# An antibody Fv against a helical face of an anti-anti-sigma factor

A tyrosine on a helix marks this site on an anti-anti-sigma factor from a Gallionellaceae bacterium, beside a run of small and aliphatic side chains. All structures and effects described here came from prediction and may not reflect real binding.

Target: MSAAFARMHRQNEMPFNLQETHMSIHTQLQDDKARITVSERFDSSLYQHFKRAYAPLLDKHAVRHIEVDVSQVDYLDSAALGMLVLLNESAKNANKSMSLISIPGPVANVLKIANVDKLFSINLPSGVKLNLRDQ

Starting Fv: VH: EVQLVESGGGLVQPGGSLRLSCAASGYTFTSSRMNWVRQAPGKGLEWVGWIDPGTGETTYAADFKRRFTFSLDTSKSTAYLQMNSLRAEDTAVYYCAKEGKIGNIPLRGIGVWGQGTLVTVSS VL: DIQMTQSPSSLSASVGDRVTITCSASQDVIGLLNWYQQKPGKAPKVLIYFIKILESGVPSRFSGSGSGTDFTLTISSLQPEDFATYYCQQGASLRYTFGQGTKVEIK

Co-folded model of the target and the binder:
Amino acid sequence: MSAAFARMHRQNEMPFNLQETHMSIHTQLQDDKARITVSERFDSSLYQHFKRAYAPLLDKHAVRHIEVDVSQVDYLDSAALGMLVLLNESAKNANKSMSLISIPGPVANVLKIANVDKLFSINLPSGVKLNLRDQ
Amino acid sequence: EVQLVESGGGLVQPGGSLRLSCAASGYTFTSSRMNWVRQAPGKGLEWVGWIDPGTGETTYAADFKRRFTFSLDTSKSTAYLQMNSLRAEDTAVYYCAKEGKIGNIPLRGIGVWGQGTLVTVSS
Amino acid sequence: DIQMTQSPSSLSASVGDRVTITCSASQDVIGLLNWYQQKPGKAPKVLIYFIKILESGVPSRFSGSGSGTDFTLTISSLQPEDFATYYCQQGASLRYTFGQGTKVEIK
Repeated sequence: MSAAFARMHRQNEMPFNLQETHMSIHTQLQDDKARITVSERFDSSLYQHFKRAYAPLLDKHAVRHIEVDVSQVDYLDSAALGMLVLLNESAKNANKSMSLISIPGPVANVLKIANVDKLFSINLPSGVKLNLRDQ
Repeated sequence: EVQLVESGGGLVQPGGSLRLSCAASGYTFTSSRMNWVRQAPGKGLEWVGWIDPGTGETTYAADFKRRFTFSLDTSKSTAYLQMNSLRAEDTAVYYCAKEGKIGNIPLRGIGVWGQGTLVTVSS
Repeated sequence: DIQMTQSPSSLSASVGDRVTITCSASQDVIGLLNWYQQKPGKAPKVLIYFIKILESGVPSRFSGSGSGTDFTLTISSLQPEDFATYYCQQGASLRYTFGQGTKVEIK
């Protein structure tokens, strides 16, 4: 009975559906870079999960650069644009840099029209610069 | 070029009613929210609310939702602000103001303002 | 509703001065913080969206910054055409709110 109770309590203390909801957000560390990948929808509903993803990175000494990968996003709104600018400001205050990873398409066009590429670099997943204003 | 022209302001007695018009041109009227903002003489900007011409949805600042009503005539690209039970403190210049957009994304902020129309509530 | 508090309410400055205006939100606004300029007798116009993104045609002497609930508009070298009232506005909630304004006057 005690062991069965302990198994039930551990399963009940497993991460909530909030962590499964944040399966559209995941974070990877490699060398001095952290990459936050957002999938599908990037809107105000993700704010708390997005903040939970980046806030610890601002305090990690080993992290020098934060990449936000939006190449798998098919929808973003004004809250997403605000979050990206806010993260960039927060990274600068922590003596870190930020860039985006994107691909040509509707999301990249929004970033171009919003002049987001004037605030930080935007690159292809390959690492090659994505030139939004080449034409 | 986007243009917004307010009309219908004037002098009204306390307790009276007035309907303001906002004629919009130079963009697809149904593509952006229309905001109403007022400014009492010598005072700051006060957001009254918005109406979405595409869906008909409205949002009002708490102080106004009982006395002020937004409506539309999409065939004329015109938004209306109906003001009832007017008080002296409603004296202000009233602006209609098109929400800014990036592509199809509302900026949660105003892109273009009209010149405003003055409403004076006085006996 | 989210209250927006600007400081100072007014200031006097000379052409060439660096001017700083602050805006404090009563709660998190998710980077949806905009700035407007209004000259006497005219309608306002937008200067900045999303803390820091300049509207087209706005001179680079205007800049925005901020984090959390505290935001700043800076004019790096004040010009004669910059004497105006400045407003911040949050778009995070369904109900937008403006700061009370900061009047920048000739010294």

Numbering is sequential along each chain. Antibody residues are labelled heavy-chain or light-chain, and their contact partners belong to the target. Each variant was compared with the parent, the best design up to that point.

## The light-chain loops

Light-chain Ile53Leu altered a CDR-L2 residue lying against Val85 and Leu119. The variant was predicted to bind better and became the parent. Leucine kept both partners, so its different branching may simply have fitted them more comfortably.

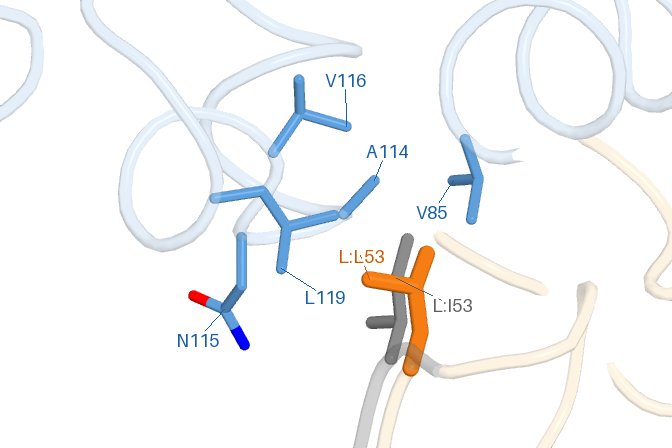
Light-chain Ile53Leu near target Val85 and Leu119, with the old side chain gray, the new one orange and target residues blue. In every panel, a dashed line is a polar contact in that particular model; the text counts only contacts that most of the models share.

Heavy-chain Arg108Lys came with light-chain Phe50Tyr/Leu53Ile. The arginine had grazed Ser78, the phenylalanine had rested on Ser78 and Leu81, and the leucine on Val85 and Leu119. With these edits, predicted binding was severely compromised. No reliable pose emerged. The starting design had docked with isoleucine, so suspicion fell on the other two edits.

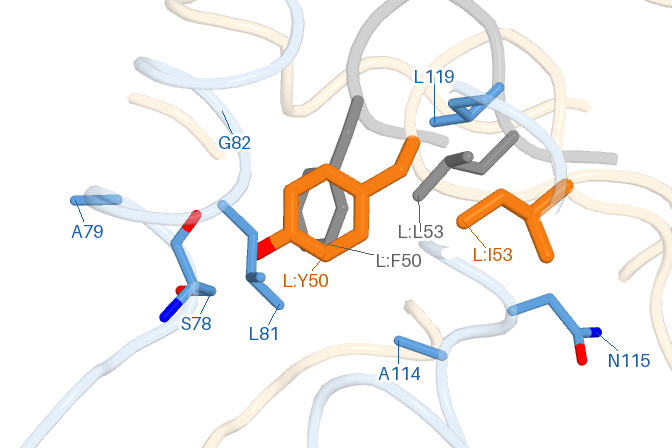
Light-chain Phe50Tyr/Leu53Ile near target Ser78, Leu81 and Leu119.

Light-chain Arg95Pro replaced a CDR-L3 residue with no lasting target contact. It left the expected potency about the same. Proline made no steady contact either, and the parent stayed.

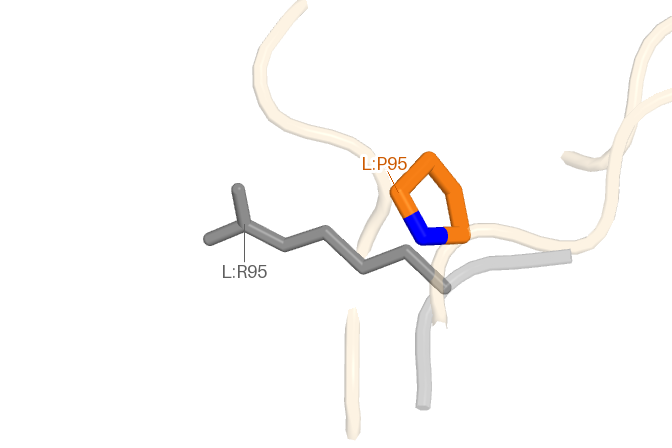
Light-chain Arg95Pro, with no target residue close enough to draw.

Light-chain Leu32Phe enlarged a CDR-L1 side chain that sat on Ser78 and Ala79. The modelled interaction lost much of its strength. The ring met the same two residues, so the contacts offered no explanation, although it may have been too bulky so near the target backbone.

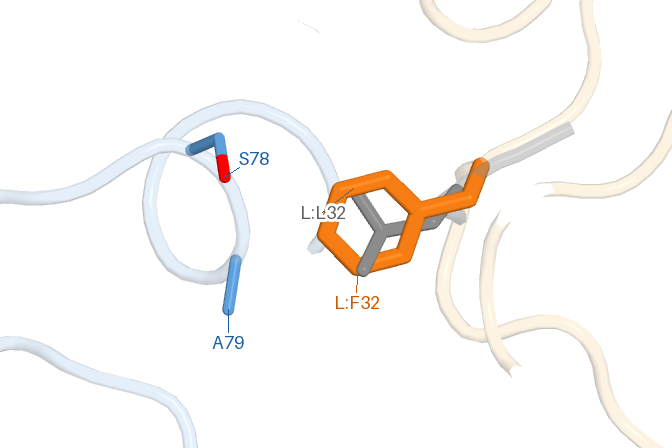
Light-chain Leu32Phe beside target Ser78 and Ala79.

## The helix bearing Val85 and Glu89

Light-chain Ile51Phe changed a CDR-L2 residue touching Val85 and Leu86. This variant was computed to bind better and was carried forward. The ring kept both contacts and reached Glu89, while light-chain Phe50 gained Gly82 and light-chain Leu53 lost Val85. A broader nonpolar face probably covered the helix more fully.

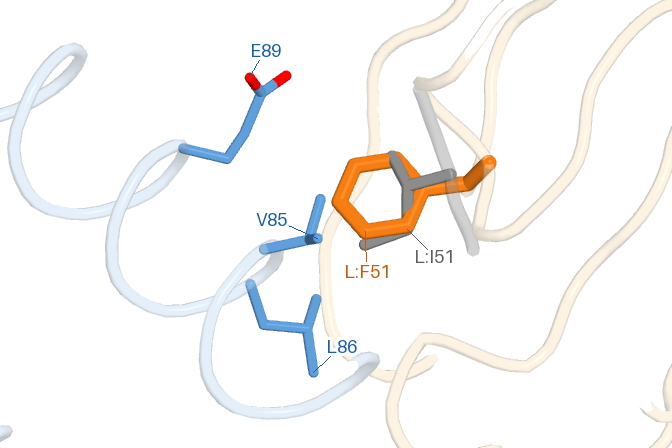
Light-chain Ile51Phe beside target Val85, Leu86 and Glu89.

Light-chain Lys52Ser shortened a residue that lay along Val85, Glu89 and Leu119 and formed a salt bridge with Glu89. Binding would probably suffer from this edit. Serine only brushed Val85. The lysine's packing and charge pairing apparently outweighed any repulsion from the target's nearby Lys92.

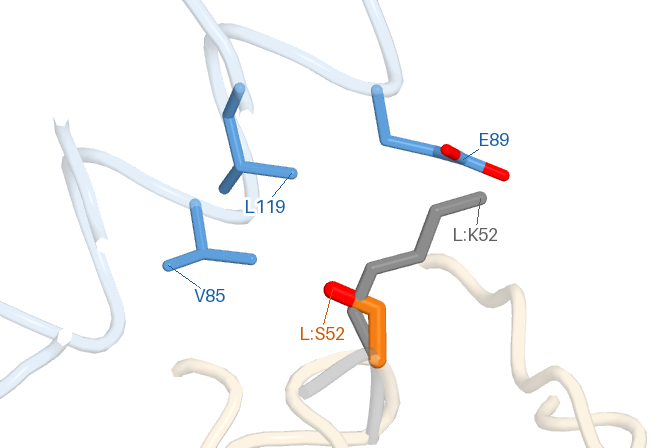
Light-chain Lys52Ser near target Val85, Glu89 and Leu119.

Light-chain Phe51His exchanged the ring covering Val85, Leu86 and Glu89. It rendered the antibody less potent in the prediction. Histidine held Val85 and Leu86 but missed Glu89, and light-chain Phe50 lost Gly82. A smaller, more polar ring seemed a poorer match for this aliphatic surface.

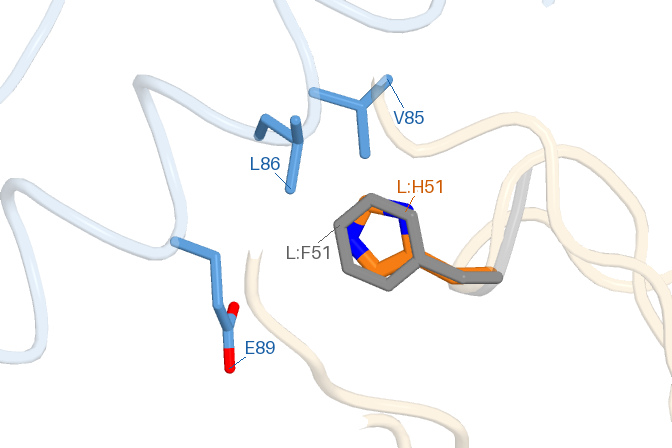
Light-chain Phe51His beside target Val85, Leu86 and Glu89.

Heavy-chain Gly103Tyr was combined with light-chain Phe50Ser/Phe51Met. The glycine had skimmed Ile113, the first phenylalanine had covered Ser78, Leu81 and Gly82, and the second Val85, Leu86 and Glu89. The predicted interaction was far weaker than the parent's. Tyrosine reached Asn109, Val110 and Ile113, and methionine kept its predecessor's partners, but serine made only glancing contacts. Lost packing on Leu81 was a plausible cause, though no edit was tested alone.

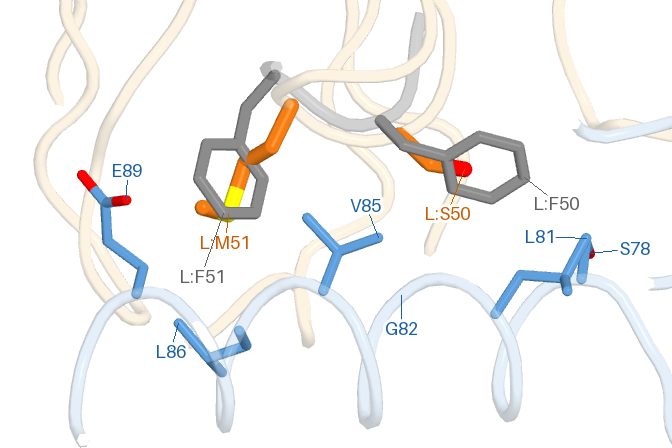
Light-chain Phe50Ser/Phe51Met along target Ser78, Leu81, Gly82, Val85, Leu86 and Glu89.

## The heavy-chain loops and their neighbours

Heavy-chain Gly111Ala added a methyl group at a CDR-H3 position without steady target contact. The variant was expected to bind about as well, and the parent stayed. Alanine likewise had no partner, although heavy-chain Ile102 picked up Leu81 and Val110.

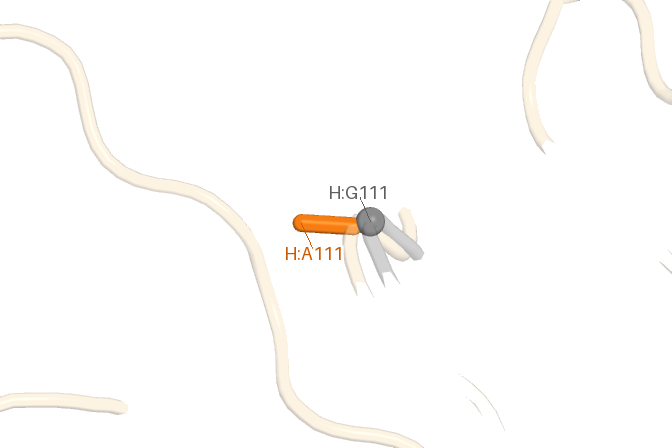
Heavy-chain Gly111Ala, with no target residue close enough to draw.

Heavy-chain Pro106Tyr accompanied light-chain Ile30Leu/Phe50Leu. The proline's backbone had hydrogen-bonded to Ser78, the isoleucine had touched Tyr47 and Ala79, and the phenylalanine Ser78, Leu81 and Gly82. Predicted binding was essentially untouched, and the edits were dropped. The backbone bond survived, as it needed no particular side chain. Light-chain Leu30 met Ser44 and Tyr47, while light-chain Leu50 kept only Leu81. New hydrogen bonds from light-chain Tyr49 to Asn115 and the Ala114 backbone may have offset the lost packing.

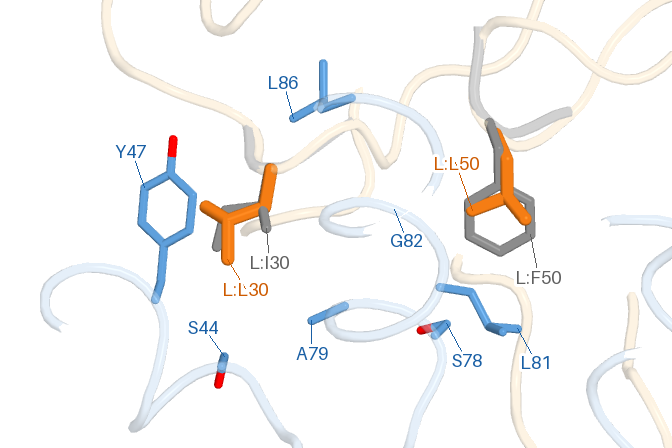
Light-chain Ile30Leu/Phe50Leu near target Ser44, Tyr47 and Leu81.

Heavy-chain Ile102Arg/Ile105Val came with light-chain Leu53Glu. The first isoleucine had contacted Ile113 and Ala114, the second Leu76, Asp77, Ser78 and Val110, and the leucine Leu119. The edits left the antibody neither more nor less potent in the model, and were not kept. The pose, however, changed: arginine grazed Lys51, valine met Lys51 and Tyr54, and glutamate lay on Tyr47 and hydrogen-bonded to Gln48. The result therefore did not show that the original site tolerated these charges.

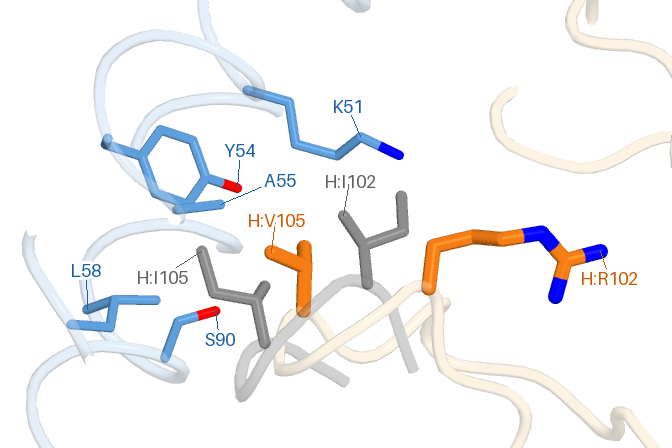
Heavy-chain Ile102Arg/Ile105Val near target Lys51 and Tyr54, with the old binder laid onto the new pose.

Heavy-chain Asp52Asn removed a charge from a CDR-H2 residue lacking a regular target partner. The computed interaction roughly kept its strength. Asparagine found no partner either and was not adopted.

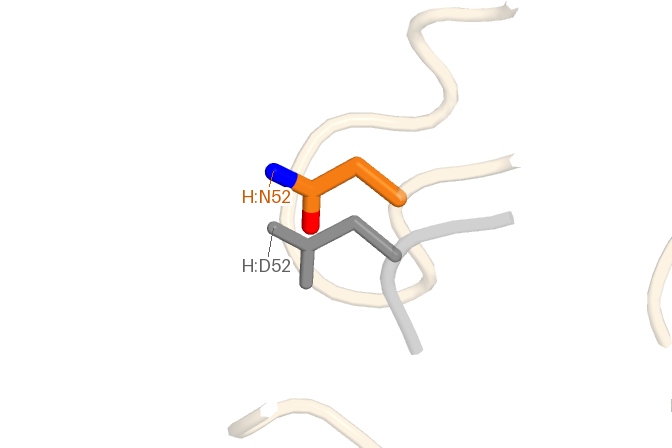
Heavy-chain Asp52Asn, with no target residue close enough to draw.

Heavy-chain Ile102Asp altered the CDR-H3 contact with Ile113 and Ala114. This variant was predicted to bind far worse. It had no dependable pose, probably because burying a carboxylate against nonpolar side chains is costly. The earlier arginine variant had also left this patch.

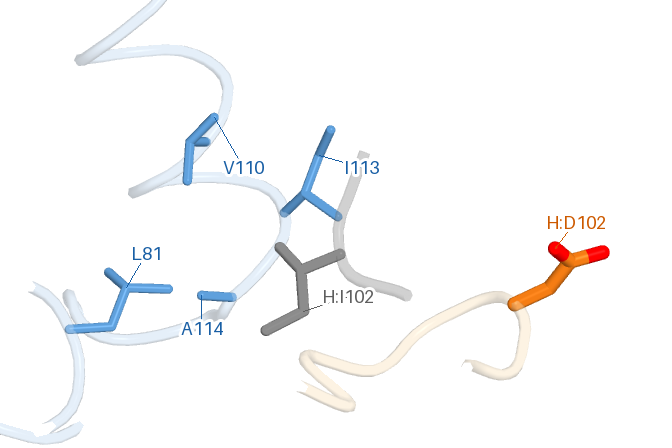
Heavy-chain Ile102Asp near target Val110, Ile113 and Ala114, with the variant laid onto the parent's pose.

## Around Tyr47

Light-chain Asp28Glu/Gly31His/Phe50Leu changed three residues. The aspartate had hydrogen-bonded to Tyr47 and paired with Lys51, the glycine had brushed Gly82 and Leu86, and the phenylalanine had covered Ser78, Leu81 and Gly82. Binding would probably be badly compromised. Glutamate kept Tyr47 but lost the salt bridge, and leucine lost Gly82. Histidine pressed against Tyr47, Gly82 and Met83 and hydrogen-bonded to the target backbone, while several other light-chain contacts with Glu89 and Leu119 vanished. Since the leucine had been tolerated in another combination, crowding by histidine or the broken salt bridge seemed likelier causes.

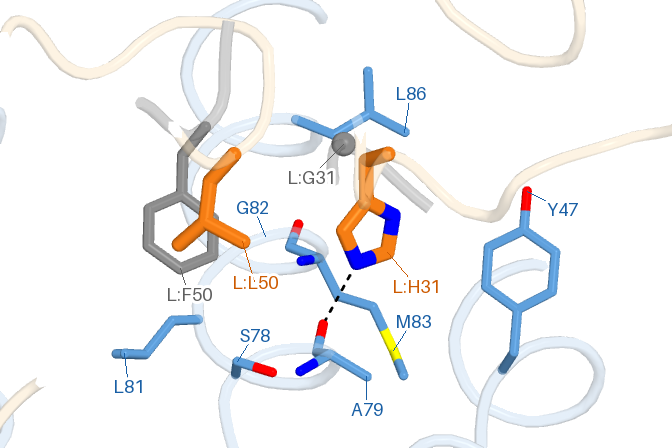
Light-chain Gly31His/Phe50Leu near target Tyr47, Leu81, Gly82 and Met83.

Heavy-chain Lys101Arg/Gly111Ala joined light-chain Ile30Phe. Neither heavy-chain residue had steady target contact, while the isoleucine had touched Tyr47 and Ala79. The edits rendered the antibody more potent by prediction and were kept. Phenylalanine lay against Tyr47 and formed a backbone-to-backbone hydrogen bond with Met83, and heavy-chain Ile105 traded Leu76 for Tyr75. Arginine and alanine had no steady partners, and the alanine alone had been neutral. Aromatic packing was thus an attractive explanation, though it was never isolated.

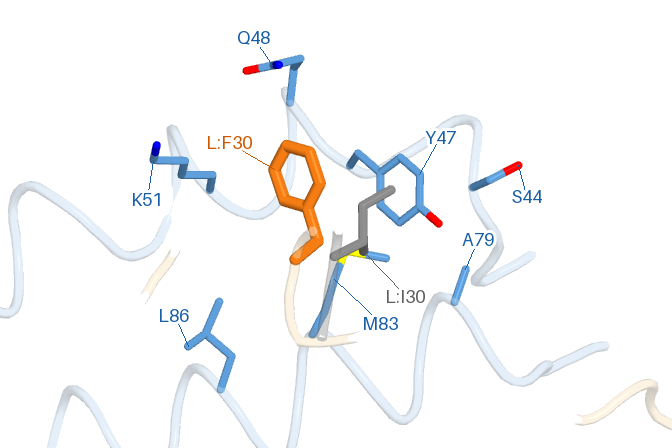
Light-chain Ile30Phe near target Tyr47, Ala79 and Met83.

## The whole interface

The best design combined heavy-chain Lys101Arg/Gly111Ala with light-chain Ile30Phe/Ile51Phe/Ile53Leu. It was predicted to bind far better than the starting Fv, with a confidently modelled interface.

Final Fv: VH: EVQLVESGGGLVQPGGSLRLSCAASGYTFTSSRMNWVRQAPGKGLEWVGWIDPGTGETTYAADFKRRFTFSLDTSKSTAYLQMNSLRAEDTAVYYCAKEGRIGNIPLRGIAVWGQGTLVTVSS VL: DIQMTQSPSSLSASVGDRVTITCSASQDVFGLLNWYQQKPGKAPKVLIYFFKLLESGVPSRFSGSGSGTDFTLTISSLQPEDFATYYCQQGASLRYTFGQGTKVEIK

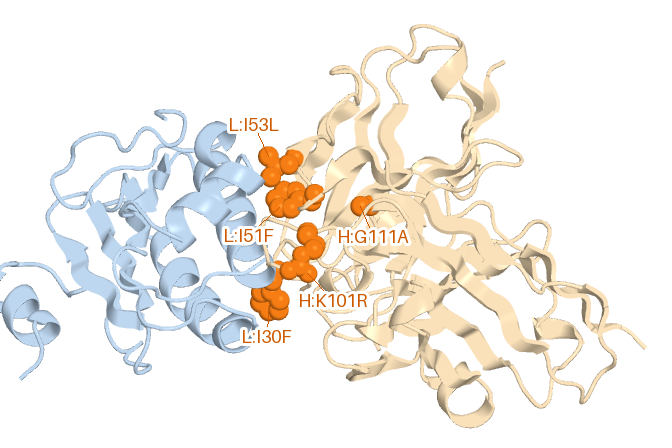
The final complex, with the target pale blue, the binder pale orange and side chains differing from the start as orange spheres.

The predictions favored nonpolar coverage of the target's helices: light-chain Phe51 on Val85 and Leu86, light-chain Leu53 on Leu119, and heavy-chain Ile102 on Val110, Ile113 and Ala114. Less directly, they supported a large hydrophobe at light-chain 50 over Leu81 and a ring at light-chain 30 against Tyr47. Charges suited complementary partners, with light-chain Lys52 facing Glu89 and, more tentatively, light-chain Asp28 facing Lys51. Ser78 took a backbone hydrogen bond from heavy-chain 106, whether proline or tyrosine.

The predictions argued against charge at heavy-chain 102, histidine at light-chain 51, serine at light-chain 52 and phenylalanine at light-chain 32, and possibly against bulk at light-chain 31. Single edits away from the target changed little.